# Side-chain requirements of a minibinder against a MarR family regulator

A methionine lies at the centre of the site examined here, its flexible, nonpolar side chain set between a tyrosine–threonine pair and a patch of isoleucine and leucine residues. It belongs to the target, a MarR family winged helix-turn-helix transcriptional regulator from Anaerococcus. Mutants of a 63-residue minibinder were ranked against this site, each made from and compared with the best design so far. Every structure and every effect on binding was predicted by computer, and none was measured.

Target sequence: MKNITLEDIITLSNINFYTRIFSNESKNQEKLTYTESMIVNIIDSLEKPTVNELVRILNVSQPNISYKINTLVSKGYVKKVQSKEDGREFILKLTNKFLDYKKMSFSFVSQVLKNLEKKLDDEQIKDMYKFLALIKEEMQSLDCQYSYPQKLEG

Starting binder sequence: GRRERARRFLLPALPNLRQQLAYVQAKARRDGTEGTGEYKAEVADFRKAIAVLETALAQVDAQ

In silico complex, binder last:
């Protein structure tokens, strides 16, 4: 029998995120397609990439990708800002609309924890947060070690 | 750096998206909706997103 891992938990959280986007329930707001949602999350993970950097990572030859970026701008999730360092480049910034959406995604995880607190006694809750803290510390330590030199060709 | 941050995001995202596509397809089979334009558009969108991830991973790994 396979034990539950942190990777499994992260996987479930990501699946829940995309399942919510795919849901037919709320329709007062413009839906993101799966491709659009993936692109905006890549923009978030890269932290203010230029359009050229994003297009390079996502395979620049796709007019549909450029259309999706412009659609994200039109839907209010992304803002293109002219680079101060190179006026021919645009930096992609996330808007407050995306940040609010991101907060709602984390409210799912918060609700999972609140539900667990209802099922656990005080000692179990204490142990749970102790183990979460240890996991956080280990992830932070390894992230520093996994920092790759800023020596990318291209 | 950016390459490693991109890889850390992209690598687990790919199997997640494949699992969601499988779920969507299984549900459509059960509900009898595989012939609809809505289903076909959703599958196409999933496959485009998967292709984007596969391409991005290949580019990150090739550098």
């Amino acid at each position: 029998m396979k034990n539950i891992t942190l990777e499994d938990i992260i996987t479930l959280s990501n699946i829940n995120f995309y399942t919510r986007i795919f849901s037919n329930e709320s329709k007062n707001q413009e839906k993101l397609t799966y491709t659009e949602s993936m692109i905006v999350n890549i923009i978030d993970s890269l932290e203010k990439p230029t359009v050229n950097e994003l297009v390079r990572i996502l395979n620049v030859s796709q007019p549909n990708i450029s259309y999706k970026i412009n659609t994200l701008v039109s839907k209010g999730y992304v803002k293109k800002v002219q680079s101060k360092e190179d006026g021919r480049e645009f930096i992609l910034k996330l808007t407050n609309k995306f940040l609010d959406y991101k907060k709602m995604s984390f409210s799912f995880v918060s609700q999972v924890l609140k539900n667990l607190e209802k099922k656990l006694d005080d000692e179990q809750i204490k142990d749970m947060y102790k183990f979460l803290a240890l996991i956080k510390e280990e992830m932070q330590s390894l992230d520093c070690q996994y920092s790759y030199p800023q020596k990318l060709e291209g | 750096g950016r390459r490693e941050r991109a890889r850390r995001f992209l690598l687990p995202a790919l199997p997640n998206l494949r699992q969601q596509l499988a779920y969507v397809q299984a549900k459509a089979r059960r509900d009898g909706t595989e012939g609809t334009g809505e289903y076909k558009a959703e599958v196409a969108d999933f496959r485009k997103a998967i292709a984007v991830l596969e391409t991005a991973l290949a580019q990150v790994d090739a550098q």

In the starting model, two binder helices met the target. The first placed Arg2 beside target Glu53, Phe9 and Leu10 against target Ile42, and Asn16 next to target Asn14. The second brought Asp45 and Ala49 to target Tyr34 and Thr35, and Leu53 to the central methionine, Met38.

## The nonpolar patch and the centre of the site

The mutant A6L was predicted to bind far more tightly than the starting design. Ala6, on the binder's first helix, had only grazed target Leu46, whereas leucine reached target Ile42, Ser45, Leu46 and Ile57. Binder Arg5 also gained contact with target Glu47. The longer side chain probably buried a largely hydrophobic surface that a methyl group could not cover. A6L was carried forward.

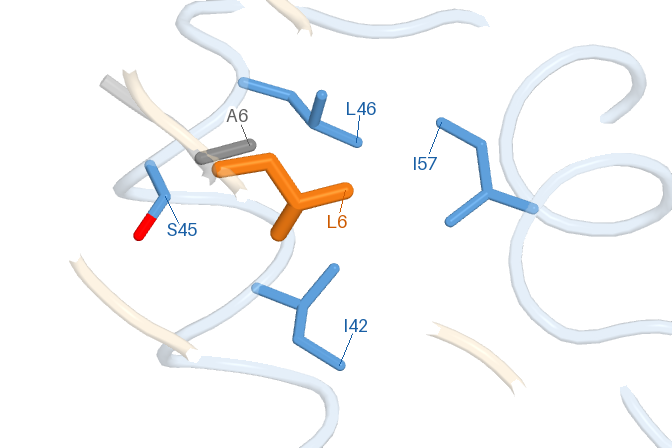
A6L beside target Ile42, Ser45, Leu46 and Ile57, with the old side chain in gray, the new one in orange and target residues in blue. Dashes in these pictures mark polar contacts in a single prediction; the discussion ignores those that don't recur across predictions.

On the second helix, A49N ranked far worse and was discarded. Binder Ala49 had rested against target Tyr34 and Thr35, with a hydrogen bond from its backbone to the threonine. The mutant could not be placed reliably on the target, so its contacts were unknown. Such a close approach by the backbone may have left no room for an amide side chain.

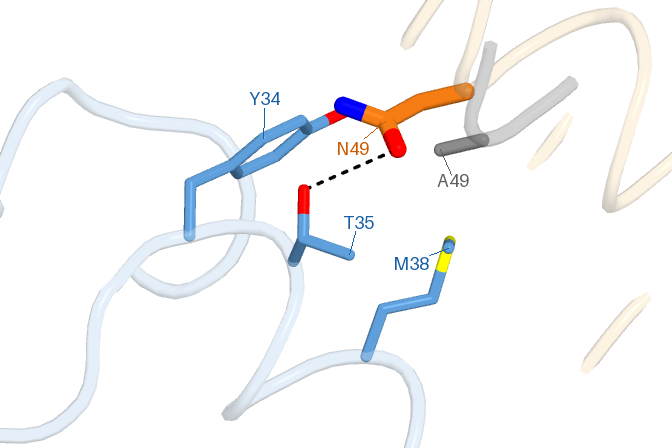
A49N with target Tyr34, Thr35 and Met38.

With L53H, the modelled interaction became much weaker, and leucine was retained. Histidine still touched target Met38, as leucine had, but that methionine lost contact with binder Leu17 and gained it with binder Val52. A rigid, polar ring was plausibly a poorer neighbour for methionine than an aliphatic chain.

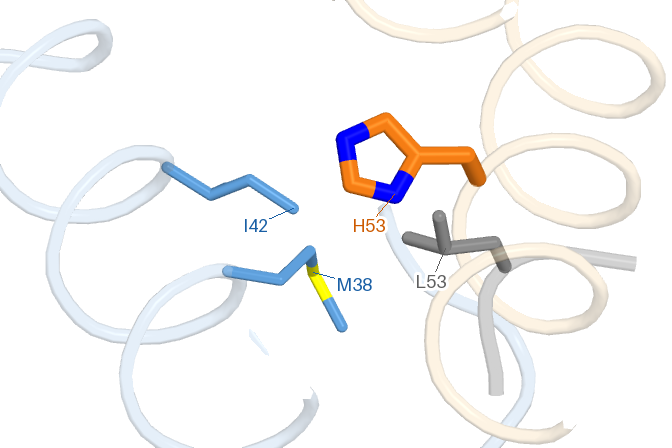
L53H with target Met38 and Ile42.

R2L, near the binder's amino terminus, was predicted to be deleterious and was not kept. Arginine had formed a salt bridge with target Glu53 and a hydrogen bond to the backbone of target Leu46. Leucine could offer neither, and simply lay against target Leu46, Glu53 and Ile57. The binder shifted, and its Arg5 lost a salt bridge to target Glu47. Added nonpolar contact apparently did not repay these polar losses.

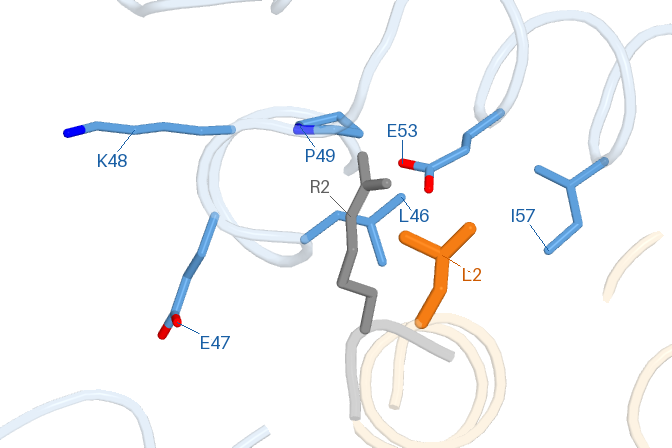
R2L among target Leu46, Glu47, Glu53 and Ile57.

The L53W mutant was expected to be a far weaker binder and was set aside. Where leucine had sat against target Met38, tryptophan gave no dependable model of the complex. Crowding by the large indole ring was a reasonable inference, although there were no contacts to confirm it.

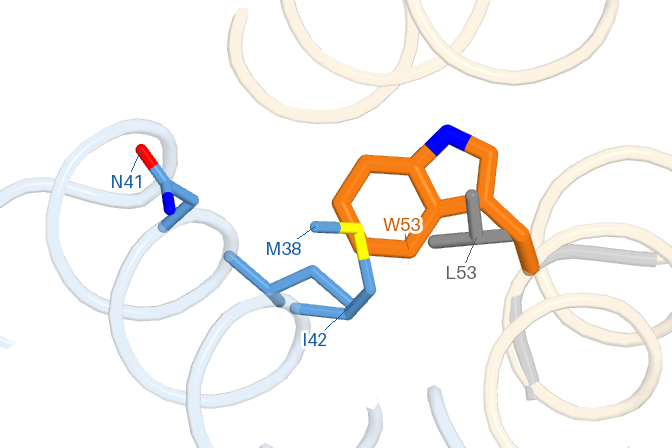
L53W laid onto the earlier design's pose, with target Met38, Asn41 and Ile42.

## The Tyr34–Thr35 edge and the Leu46 flank of the target

K48E, a charge reversal on the second helix, was predicted to be beneficial. Lysine had scarcely reached target Thr35, while glutamate settled against it and formed a salt bridge with target Lys68. The gain could have come from the new ion pair, from closer contact with the threonine, or from removing a positive charge near the target lysine. The best design so far became A6L/K48E.

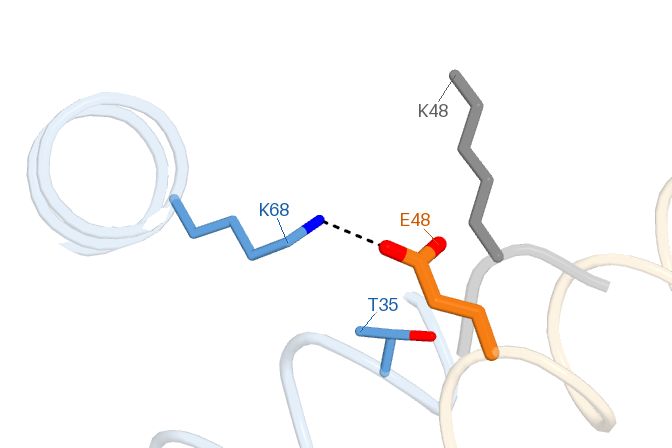
K48E with target Thr35 and Lys68.

A49V was predicted to bind far more weakly, so alanine stayed. Valine still met target Tyr34 and Thr35 and also reached Met38, but the backbone hydrogen bond to Thr35 disappeared. The binder moved, separating its Leu17 from target Met38 and its Thr55 from target Leu58. Together with A49N, this suggested a limit on size at position 49, whether the side chain was polar or not.

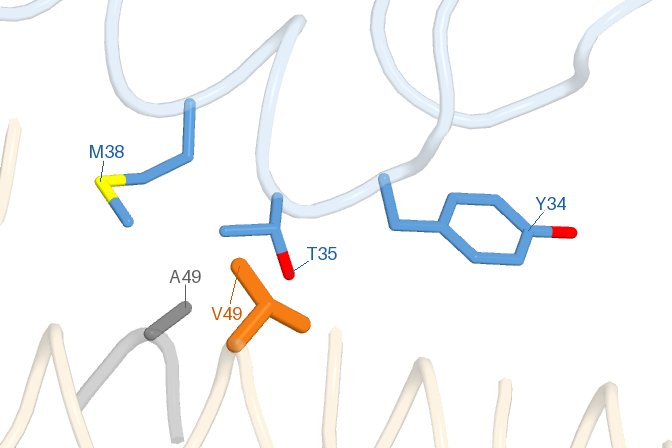
A49V with target Tyr34, Thr35 and Met38.

Introducing an aromatic ring through L6Y weakened the modelled interaction, and the mutation was dropped. Tyrosine preserved leucine's contacts with target Ser45 and Leu46 but gave up those with Ile42 and Ile57. In the shifted pose, binder Arg5 paired with target Asp44, yet it also approached the like charge of target Lys102 and lost its hydrogen bond to the Ser45 backbone. The flat ring seemed to fit between the isoleucines less well than leucine.

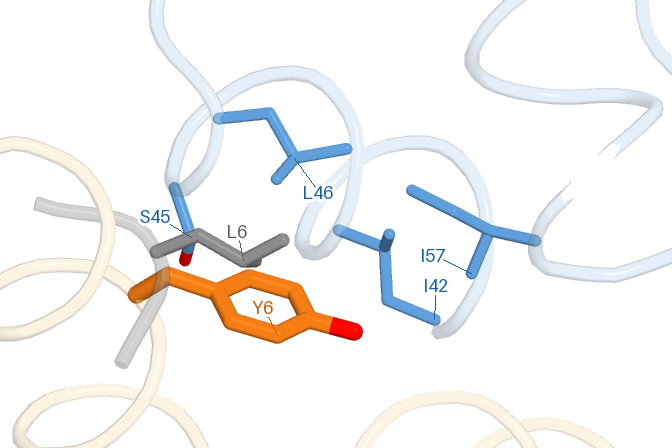
L6Y beside target Ile42, Ser45, Leu46 and Ile57.

The mutant D45N ranked worse and was not adopted. Binder Asp45 had lain against target Thr33 and Tyr34, hydrogen bonding to the backbone of Tyr34 and Thr35 and to the Thr35 side chain. Asparagine kept only a contact with Tyr34, and binder Ala49 parted from Thr35. Backbone NH groups exposed at the start of a helix suit a negatively charged acceptor, which may explain why a neutral amide of similar shape could not substitute.

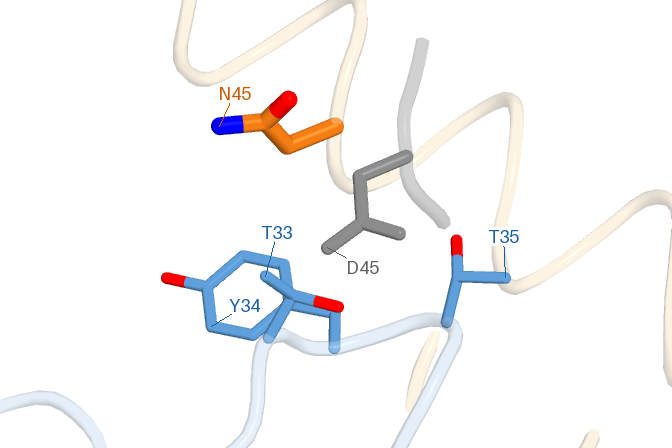
D45N with target Thr33, Tyr34 and Thr35.

## The polar rim

R2K was predicted to be neutral, and arginine remained in place. Lysine preserved the salt bridge with target Glu53 and touched target Leu46, though without the hydrogen bond to its backbone. Set beside R2L, this implied that positive charge mattered more at binder position 2 than the particular group carrying it.

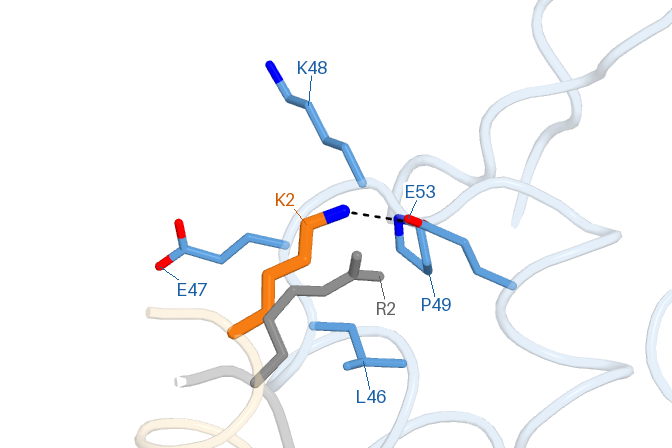
R2K among target Leu46, Glu47, Pro49 and Glu53.

Lengthening an amide side chain through N16Q left the modelled interaction about as strong as before. Binder Asn16 had touched target Asn14, whereas glutamine, in a shifted pose, met target Tyr18 and Phe22. Binder Pro12 and Leu17 also gained contact with these rings, respectively. The new arrangement brought no evident advantage and was not carried forward.

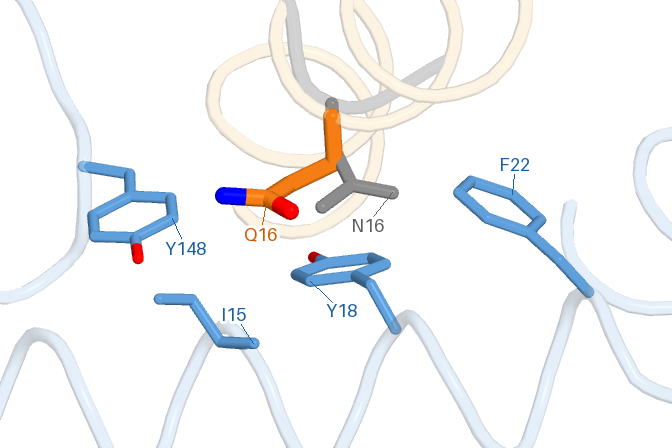
N16Q with target Ile15, Tyr18, Phe22 and Tyr148, the old binder laid onto the new pose.

E48T ranked about level with the best design so far, which kept its glutamate. The pose shifted, and threonine maintained contact with target Thr35 without any salt bridge to target Lys68. The ion pair therefore looked dispensable. The earlier benefit of K48E more likely came from removing the binder's lysine or from a better fit against Thr35.

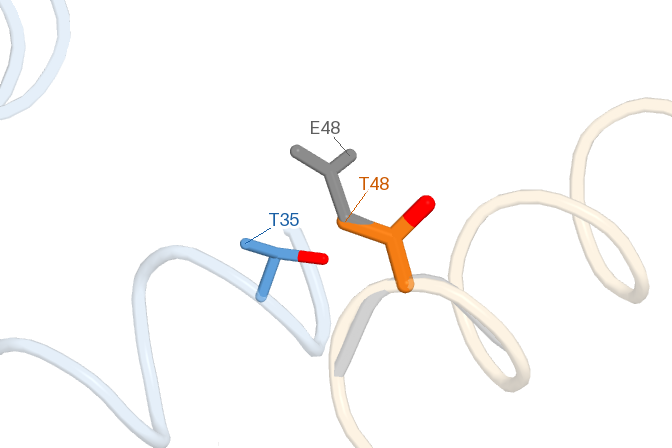
E48T with target Thr35, the old binder laid onto the new pose.

## The target surface around Met38 and Tyr18

The F9Y mutant was expected to be a weaker binder and was rejected. Phe9, on the binder's first helix, had leaned on target Asn41 and Ile42, but tyrosine retained only Asn41. Burying a hydroxyl group is costly without a hydrogen-bond partner, and this may have drawn the ring away from the nonpolar isoleucine.

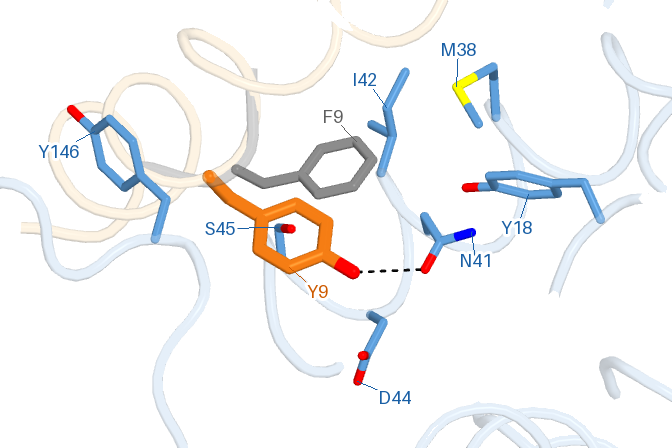
F9Y among target Tyr18, Met38, Asn41, Ile42 and Ser45.

R8A made no appreciable difference to predicted binding and was not retained. Although binder Arg8 had formed a salt bridge with target Asp143 in the starting model, it had no consistent partner in the best design so far. Alanine had none either, so the truncation appeared to remove little from the interface.

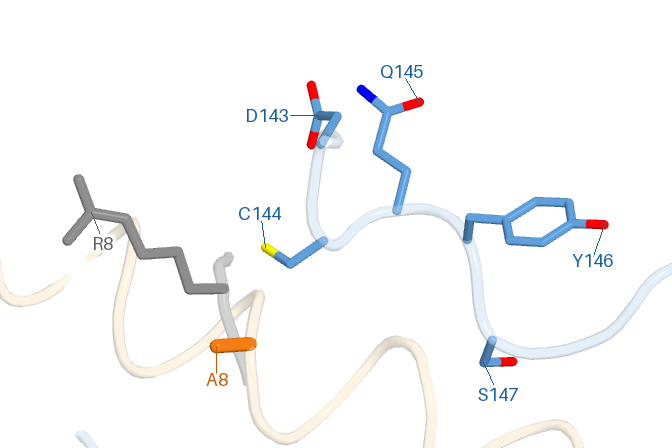
R8A with the target segment from Asp143 to Ser147.

Removing a side chain altogether, L53G was predicted to bind more tightly. Glycine hardly reached target Met38, which leucine had contacted directly, and the binder repositioned. Its Leu10 now met Met38, its Phe9 met target Tyr18 and its Arg2 lay against target Leu46, while its Leu6 left target Ile57 and its Leu17 left Met38. Glycine usually destabilises a helix, but here the freed space may have let the first helix seat more favourably. The best design so far became A6L/K48E/L53G.

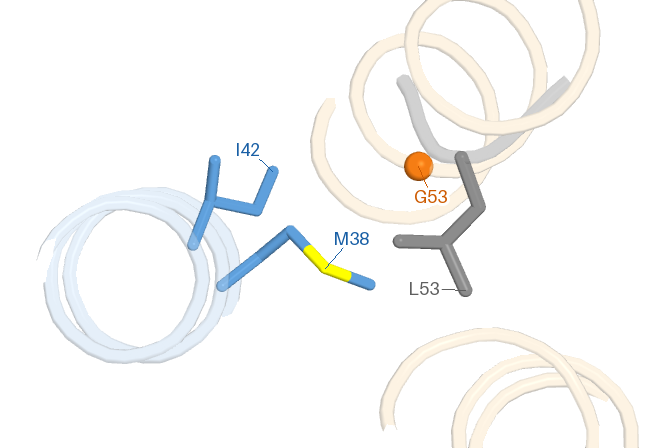
L53G with target Met38 and Ile42.

On this background, N16R was predicted to be neutral, and asparagine was kept. Binder Asn16 had by now acquired hydrogen bonds to target Thr19 and the backbone of target Ile15, along with a contact to Tyr18. Arginine lost those bonds and lay along Ile15 and Tyr18. As with N16Q, the position seemed able to trade one set of contacts for another.

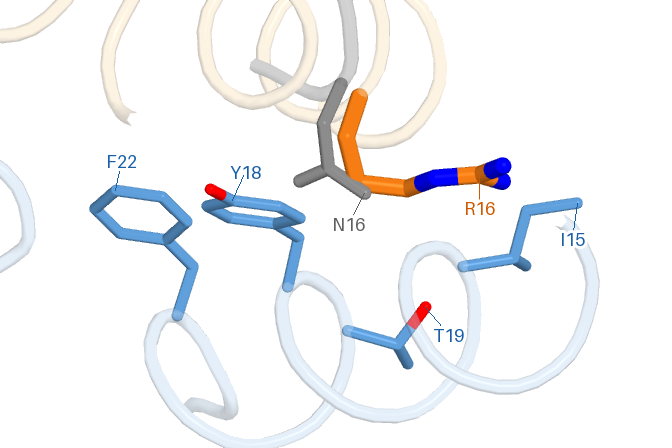
N16R with target Ile15, Tyr18, Thr19 and Phe22.

The modelled interaction became weaker with G53I, which was not kept. Isoleucine restored the direct contact with target Met38 that glycine had largely lacked, and the pose shifted again. Binder Phe9 and Leu17 moved onto Met38, while the contacts gained with glycine by binder Arg2, Phe9 and Leu10 were lost. This reversal supported the inference that bulk at position 53 held the binder in a less favourable pose.

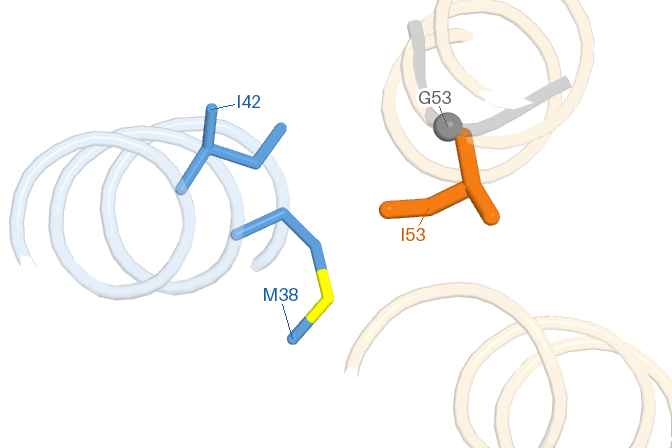
G53I with target Met38 and Ile42, the old binder laid onto the new pose.

## The interface as a whole

The best design overall was A6L/K48E/L53G. It ranked far better than the starting design, and its interface was predicted with confidence.

Final binder sequence: GRRERLRRFLLPALPNLRQQLAYVQAKARRDGTEGTGEYKAEVADFREAIAVGETALAQVDAQ

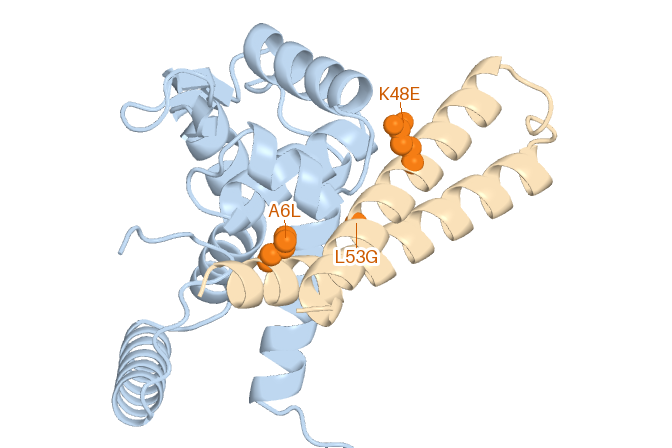
The whole final complex, with the target in pale blue, the binder in pale orange and the A6L/K48E/L53G changes as orange spheres.

On the binder's first helix, the predictions favoured nonpolar side chains next to a charged anchor. Leucine at position 6 covered the patch around target Ile42 and Leu46 better than alanine or tyrosine, and phenylalanine was preferred to tyrosine at position 9, beside target Asn41. Position 2 was best served by arginine or lysine facing target Glu53. Binder positions 8 and 16 tolerated the substitutions tried.

On the second helix, the predictions favoured close approach to the target: aspartate at position 45 to hydrogen bond with target Tyr34 and Thr35, alanine at position 49 against the same pair, and glycine at position 53 opposite target Met38. At position 48, near target Lys68, glutamate was preferred to lysine, and threonine did about as well as glutamate. The changes to avoid, by these predictions, were removing the charge at binder position 2 or 45, placing tyrosine at 6 or 9, and adding bulk at 49 or 53, even where a larger side chain would itself touch more of the target.